# Mutations in a nanobody directed at a PqqD family protein

The target was a PqqD family protein from unclassified Elusimicrobiota, possibly a single domain of it.

Target sequence: MKIKRNNKLPWRVIDDTVYIVNPASSYLYSLNPLGRRIWDLISKPVTLEFIIDKLYSEYDVDKETLKDDIEEFFRIMGTHHLIAN

Starting nanobody sequence (both chains numbered sequentially): QVQLVESGGGLVQAGDSLRLSCAASGRSISRYNMAWFRQAPGKEREFVAAIDPSGRSTYYADSVRGRFTISKDNAKNTVNLRMNSLKSEDTAIYYCAARDGFFEGLSDDERDYDYWGQGTQVTVSS

Predicted complex (target, then binder):
């Protein structure tokens, strides 16, 4: 299964922070530079495994810990309708 | 999923000190932005203090700045709120909250926090 941005949401980057607006609620989401890196990776549909492998190559972190963190992050993004599949 | 349980509340006199603790389970607090909020009877829940995943950056509501200190203890997996010079206006239920570490830093907006404890009562009598 591939993950991608919810293309219906306006967003922009200011000072390495991604700001995403839910038009229905007008609520503003802000991703820090680490969250931005993930946002960049899902600009096109990609698998969770691709994201984990890519970030594992970029960071000095335990792969199982990274996997858990990324899965939780995507669950939260899904709850807020920031991603699609 | 992280689960949060607050403790350390109670009845104290104005001018006293009190220390609240928020015990986390299920996940390490080192990955979360953590915050304390409070709600006095008949009032909206309000921000008190926040601390970043590293434990080095903190942010305080103006009403508590200089009197309250937020800190993390990663070994015990707890977030603490030391409250000095307590006033009757500090009477409230105090809630611990957590925000995923991929979202932008310290926030005073309760809508930014995904996980919440059930609260601990602090009562400050004159």
């Amino acid at each position: 299964m591939k993950i991608k941005r919810n293309n219906k949401l306006p967003w922009r980057v200011i000072d390495d922070t991604v700001y995403i607006v839910n038009p229905a609620s007008s609520y503003l989401y802000s991703l820090n530079p680490l969250g931005r890196r993930i946002w960049d990776l899902i600009s096109k549909p990609v698998t969770l495994e691709f994201i984990i492998d890519k970030l594992y190559s970029e960071y000095d972190v335990d792969k199982e810990t990274l996997k858990d963190d990324i899965e939780e992050f995507f669950r939260i993004m899904g709850t807020h309708h920031l991603i699609a599949n | 999923q992280v689960q949060l349980v607050e403790s350390g509340g109670g009845l104290v006199q104005a001018g006293d000190s009190l220390r609240l603790s928020c015990a986390a389970s299920g996940r390490s607090i080192s990955r979360y932005n953590m915050a304390w909020f409070r709600q006095a009877p008949g009032k909206e829940r309000e921000f008190v203090a926040a601390i970043d995943p590293s434990g080095r950056s903190t942010y305080y509501a103006d009403s508590v700045r200089g009197r309250f200190t937020i800190s993390k203890d990663n070994a015990k997996n707890t977030v603490n709120l030391r409250m000095n010079s307590l006033k009757s206006e500090d009477t409230a239920i105090y809630y611990c909250a957590a925000r995923d570490g991929f979202f932008e830093g310290l926030s005073d907006d309760e809508r930014d926090y995904d996980y919440w404890g059930q609260g601990t009562q602090v009562t400050v009598s004159s």

All structures and effects described here were predicted computationally rather than measured.

## R31D+R111Y

Taken as a pair, R31D+R111Y appeared to disfavor predicted binding strongly. Binder Arg31, in CDR1, had formed a salt bridge with target Asp69, while Arg111, in CDR3, lay against target Tyr27 and hydrogen-bonded to it through the backbone. The mutant could not be placed reliably. Aspartate facing Asp69 would replace attraction with repulsion, although either mutation could have been responsible.

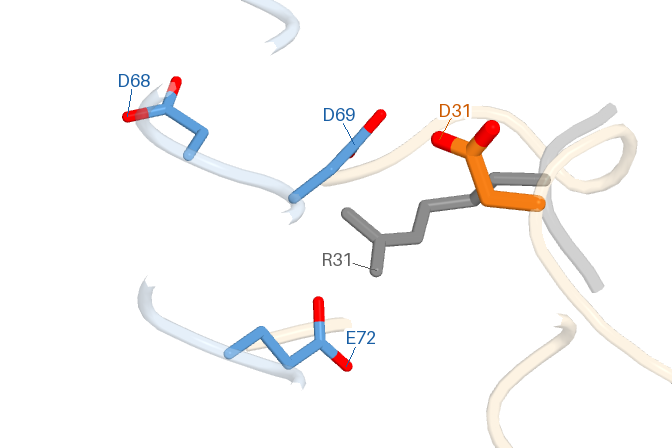
R31D near target Asp68, Asp69 and Glu72, with the old side chain gray, the new one orange and target residues blue. Only one of the repeated predictions is pictured each time, with dashes for its possible hydrogen bonds; some don't hold up in repeat predictions, and the text doesn't count them.

## D100E+F103L+R111P

For the nanobody in complex with the target, D100E+F103L+R111P was predicted to reduce affinity greatly. No dependable complex emerged. In CDR3, glutamate preserved a negative charge that had sat near target Glu72, leucine removed the ring touching target Leu31, Phe73 and Ile76, and proline constrained the backbone beside target Tyr27.

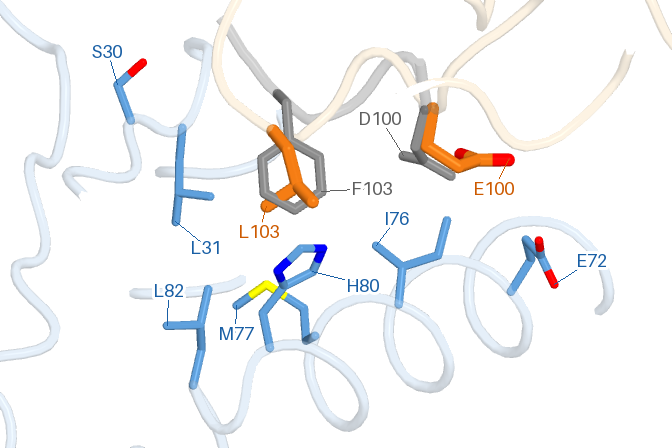
F103L and D100E with target Leu31, Glu72, Ile76 and their neighbors.

## G101S+D109P+R111L

As a result of G101S+D109P+R111L, much of the predicted affinity was lost. The backbone of binder Gly101 had hydrogen-bonded to target Asn32, and Asp109 had only grazed target Tyr27, beside Arg111. The mutant's position was uncertain, perhaps because these mutations reshaped CDR3.

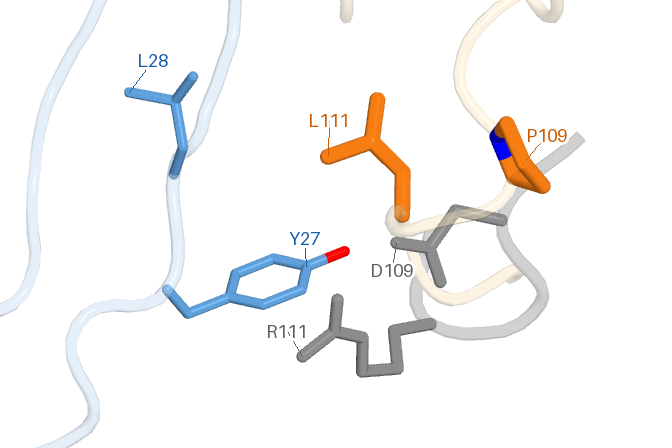
R111L and D109P, laid onto the earlier design's pose, with target Tyr27 and Leu28.

## G101L+F102N+R111E

The G101L+F102N+R111E mutant showed sharply reduced binding in the prediction, with no trustworthy placement. Binder Phe102 had nestled among target Leu34, Gly35, Ile38, Asp69, Ile70 and Phe73, a largely nonpolar helical pocket that small, polar asparagine would probably fill poorly. The added bulk at binder position 101 and reversed charge at 111 could also have contributed.

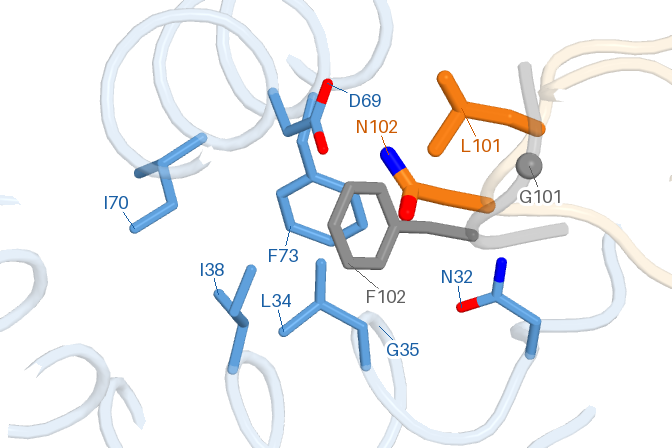
F102N and G101L with target Asn32, Leu34, Ile38, Asp69 and Phe73.

## R27H+F103Y

With R27H+F103Y, the modelled association deteriorated severely, and no reliable complex was obtained. Binder Arg27, in CDR1, had hydrogen-bonded to the backbone of target Asp68 and formed a salt bridge with Glu72. Histidine is shorter and mostly uncharged, while tyrosine at binder position 103 brought a hydroxyl to a nonpolar patch. The starting sequence remained the best design so far.

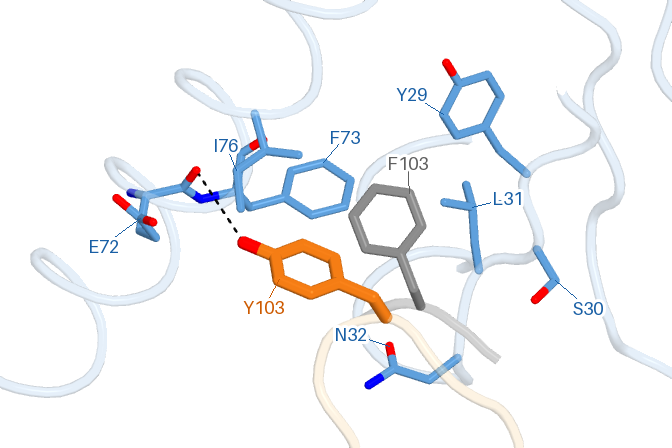
F103Y with target Leu31, Phe73, Ile76 and surrounding residues.

## N33S+F102Y+D114H

Taken together, N33S+F102Y+D114H appeared to favor predicted binding, and all three mutations were carried forward. Binder Tyr102 kept the same pocket contacts and the backbone hydrogen bond with target Asn32. His114 stayed against target Ile76 but lost the hydrogen bond to His80, and neither residue at binder position 33 consistently touched the target. Binder Arg27 and Tyr32 also lost polar interactions with target Glu72, so the contacts did not explain the gain.

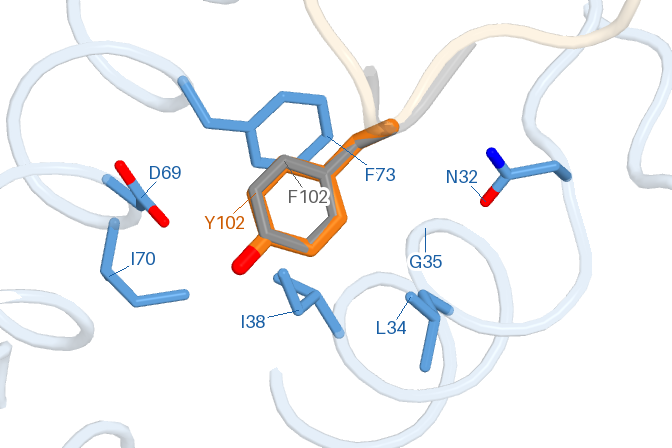
F102Y among target Asn32, Leu34, Gly35, Ile38, Asp69, Ile70 and Phe73.

## E104R

E104R was predicted to be an affinity-reducing mutation. Like glutamate, binder Arg104 touched target Thr17, Ser30 and Asn32 and paired its backbone with Ser30 on the target strand. It added a hydrogen bond to Thr17, but binder Tyr102 lost contact with target Ile70. The longer, positive side chain may have shifted the loop unfavorably.

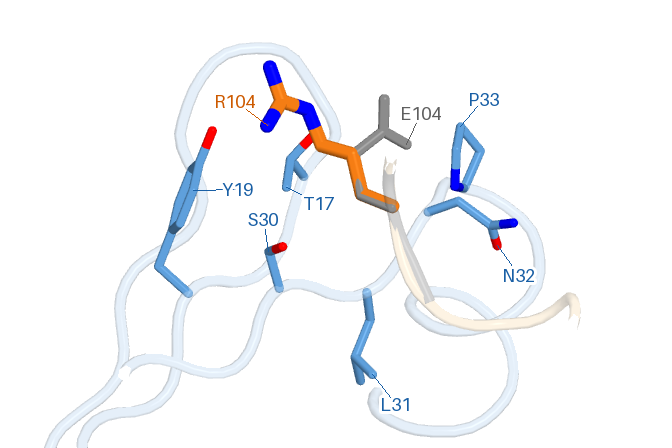
E104R with target Thr17, Ser30, Asn32 and nearby residues.

## Y102F+E104S

As a result of Y102F+E104S, predicted affinity was neither clearly gained nor lost, and the pair was not retained. Binder Phe102 reproduced the contacts of tyrosine. Ser104 no longer reached target Thr17 or Asn32 but kept the backbone bond with Ser30, suggesting that this pairing mattered more than the glutamate side chain.

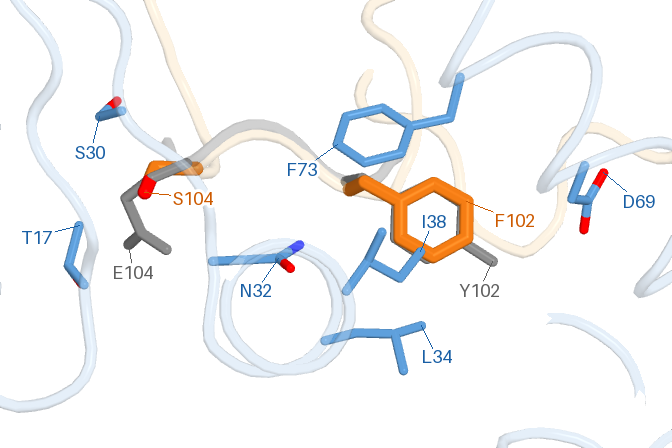
Y102F and E104S with target Thr17, Ser30, Asn32, Leu34 and Phe73.

## Y102V

The Y102V mutant showed reduced predicted binding. Valine maintained the backbone bond with target Asn32, but within the pocket it reached only Phe73. Neighboring binder Phe103 lost its own contact with Phe73, and Arg111 no longer lay against target Tyr27. Restored interactions between CDR1 and target Glu72 did not compensate, which suggested that the pocket needed a large ring.

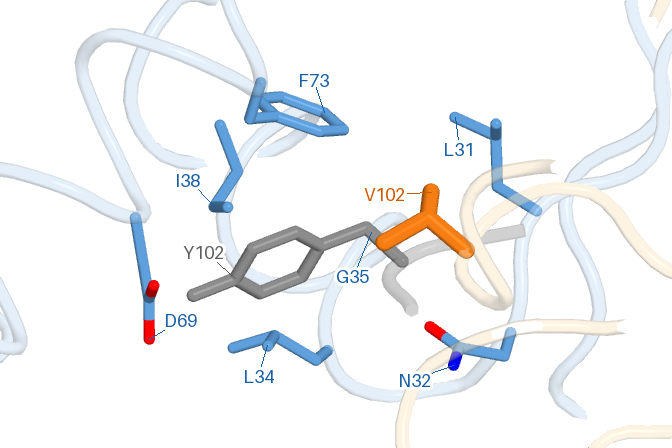
Y102V with target Asn32, Leu34, Ile38, Asp69 and Phe73.

## F103I+E104Y+R111K

With F103I+E104Y+R111K, the predicted association deteriorated greatly. The mutations put a branched side chain at the patch formed by target Leu31, Phe73 and Ile76, a bulky ring beside target Ser30, and a shorter cation beside target Tyr27. No credible placement resulted, and their effects could not be separated.

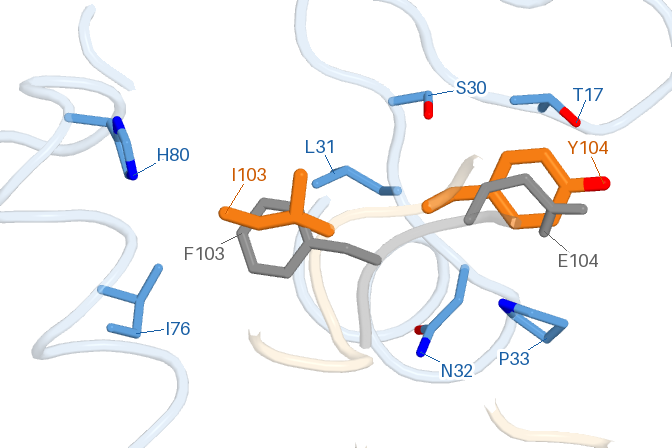
F103I and E104Y with target Thr17, Ser30, Leu31, Asn32 and Ile76.

## G101L

Taken on its own, G101L appeared to favor predicted binding and was incorporated into the best design so far. Binder Leu101 kept the backbone hydrogen bond to target Asn32 and added side-chain contact with Asp69. This extra packing may have outweighed the contacts that binder Arg27 and Asp112 gave up. The earlier failure of G101L+F102N+R111E therefore probably arose from its other mutations.

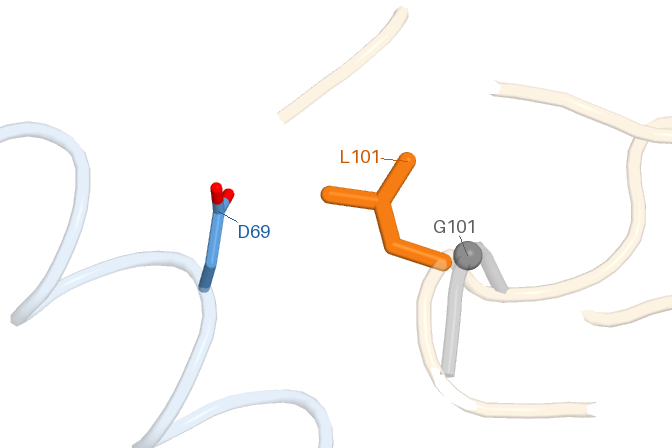
G101L beside target Asp69.

## R99Q

In the modelled complex, R99Q was an essentially affinity-neutral mutation and was not kept. Binder Arg99, in CDR3, had only brushed target Ser30, and glutamine made no persistent contact, consistent with a peripheral position.

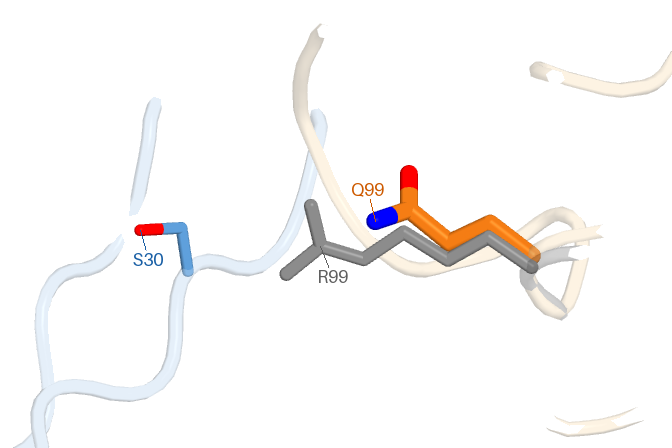
R99Q near target Ser30.

## D112N

As a result of D112N, predicted affinity fell. Binder Asp112 had rested against target Tyr27 and hydrogen-bonded to it, whereas asparagine only skimmed target Leu28 and Tyr29. Since the two side chains are similar in size, the carboxylate was probably the better hydrogen-bond partner here.

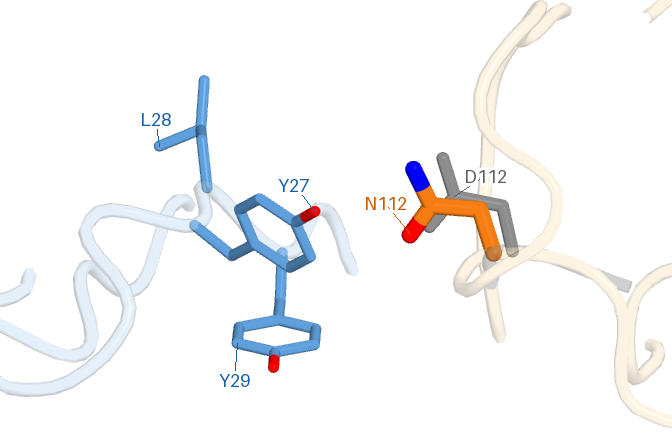
D112N with target Tyr27, Leu28 and Tyr29.

## Y102F+Y115D

The Y102F+Y115D mutant showed greatly reduced predicted binding. Binder Phe102 again preserved the pocket contacts, but Asp115 lost the contact that tyrosine had made with target Glu72. Binder Arg31 and Leu101 also disengaged from target Asp69. Exchanging a ring for a negative charge beside the acidic helix was the likelier cause, although Y115D was not examined alone.

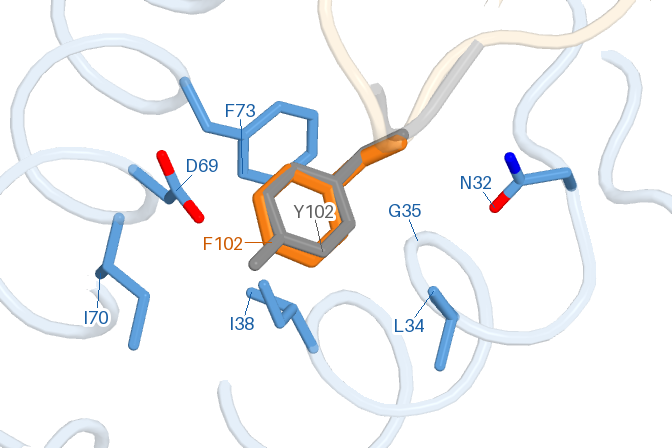
Y102F with target Asn32, Leu34, Gly35, Ile38, Asp69, Ile70 and Phe73.

## F103Y

With F103Y alone, the predicted association deteriorated severely, leaving no well-defined complex. Binder Phe103 had contacted target Leu31, Phe73 and Ile76. The only addition was a hydroxyl, which may have been costly to accommodate against these nonpolar side chains.

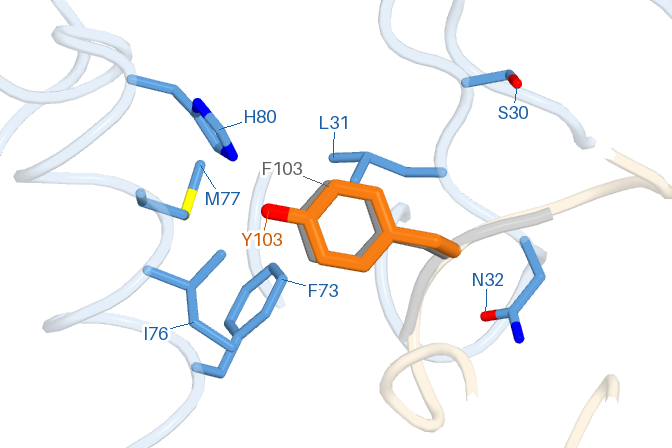
F103Y with target Leu31, Phe73, Ile76, Met77 and their neighbors.

## D100F+D109I

Taken together, D100F+D109I appeared to favor predicted binding strongly, and both mutations were carried forward. Binder Asp100 had touched only target Ile76, whereas phenylalanine extended along the helix over Asp69, Glu72, Phe73 and Ile76. Ile109 gave up the aspartate's contact with target Tyr27. Elsewhere, binder Gln1 reached target Arg75 and Arg27 re-engaged Asp68, while Leu101 left Asp69. Replacing an acid with a ring on this acidic and nonpolar surface plausibly explained the gain, but neither mutation was isolated.

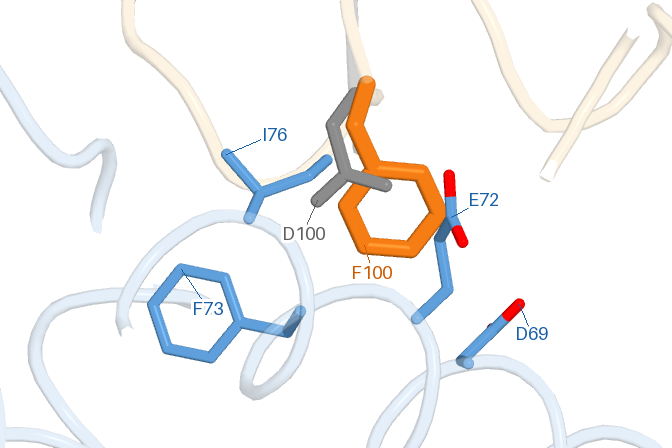
D100F with target Asp69, Glu72, Phe73 and Ile76.

## L101I+F103Y

L101I+F103Y was predicted to reduce affinity and was not retained. Binder Ile101 kept the backbone bond to target Asn32, and in this background Tyr103 contacted target Leu31, Phe73 and Ile76 as phenylalanine had. The unchanged contacts did not explain the loss, although it agreed with the earlier results for F103Y.

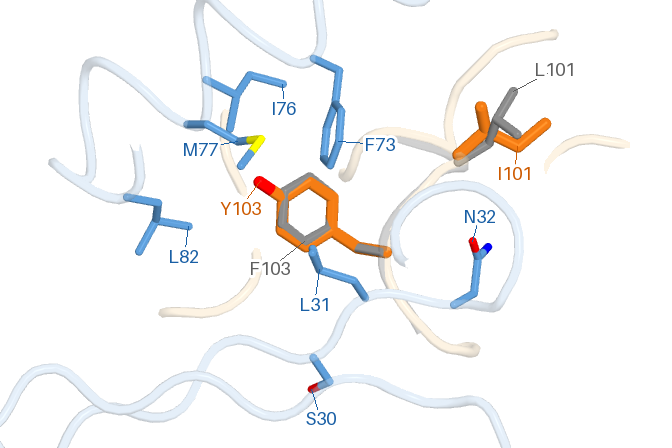
F103Y and L101I with target Leu31, Asn32, Phe73, Ile76 and nearby residues.

## The final design and the preferences of the target

The best design overall carried N33S+D100F+G101L+F102Y+D109I+D114H. It was predicted to bind far better than the starting nanobody, with a confidently modelled interface.

Final sequence: QVQLVESGGGLVQAGDSLRLSCAASGRSISRYSMAWFRQAPGKEREFVAAIDPSGRSTYYADSVRGRFTISKDNAKNTVNLRMNSLKSEDTAIYYCAARFLYFEGLSDIERDYHYWGQGTQVTVSS

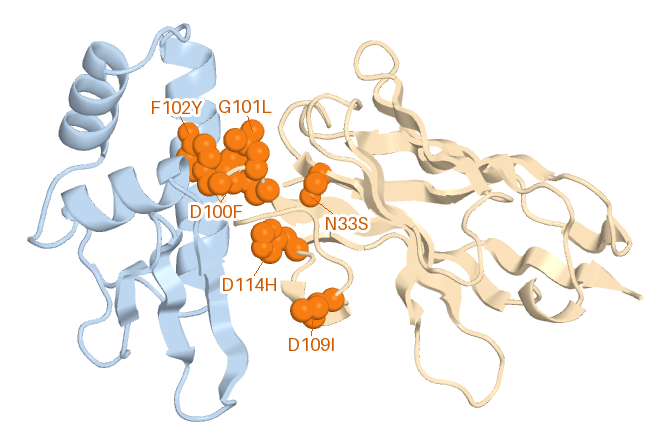
The final complex, with the target pale blue, the binder pale orange and side chains that differ from the start as orange spheres.

The predictions favored an aromatic core in CDR3: tyrosine or phenylalanine at binder position 102 for the pocket around target Leu34, Ile38 and Phe73, and phenylalanine at 103 against Leu31, Phe73 and Ile76. Phenylalanine at 100, introduced with Ile109, covered the adjoining helix, and leucine was preferred to glycine at 101.

Around this core, the favored designs kept backbone hydrogen bonds from binder positions 101 and 102 to target Asn32 and from 104 to Ser30. Binder Arg111 and Asp112 held target Tyr27, while Arg27, Arg31, Tyr32 and Tyr115 met the acidic helix bearing target Asp68, Asp69 and Glu72.

The predictions disfavored a small side chain at binder position 102, tyrosine at 103, arginine at 104 and asparagine at 112. Acids at 31 or 115 and replacements of Arg111 also seemed best avoided, although that evidence came only from combined mutations.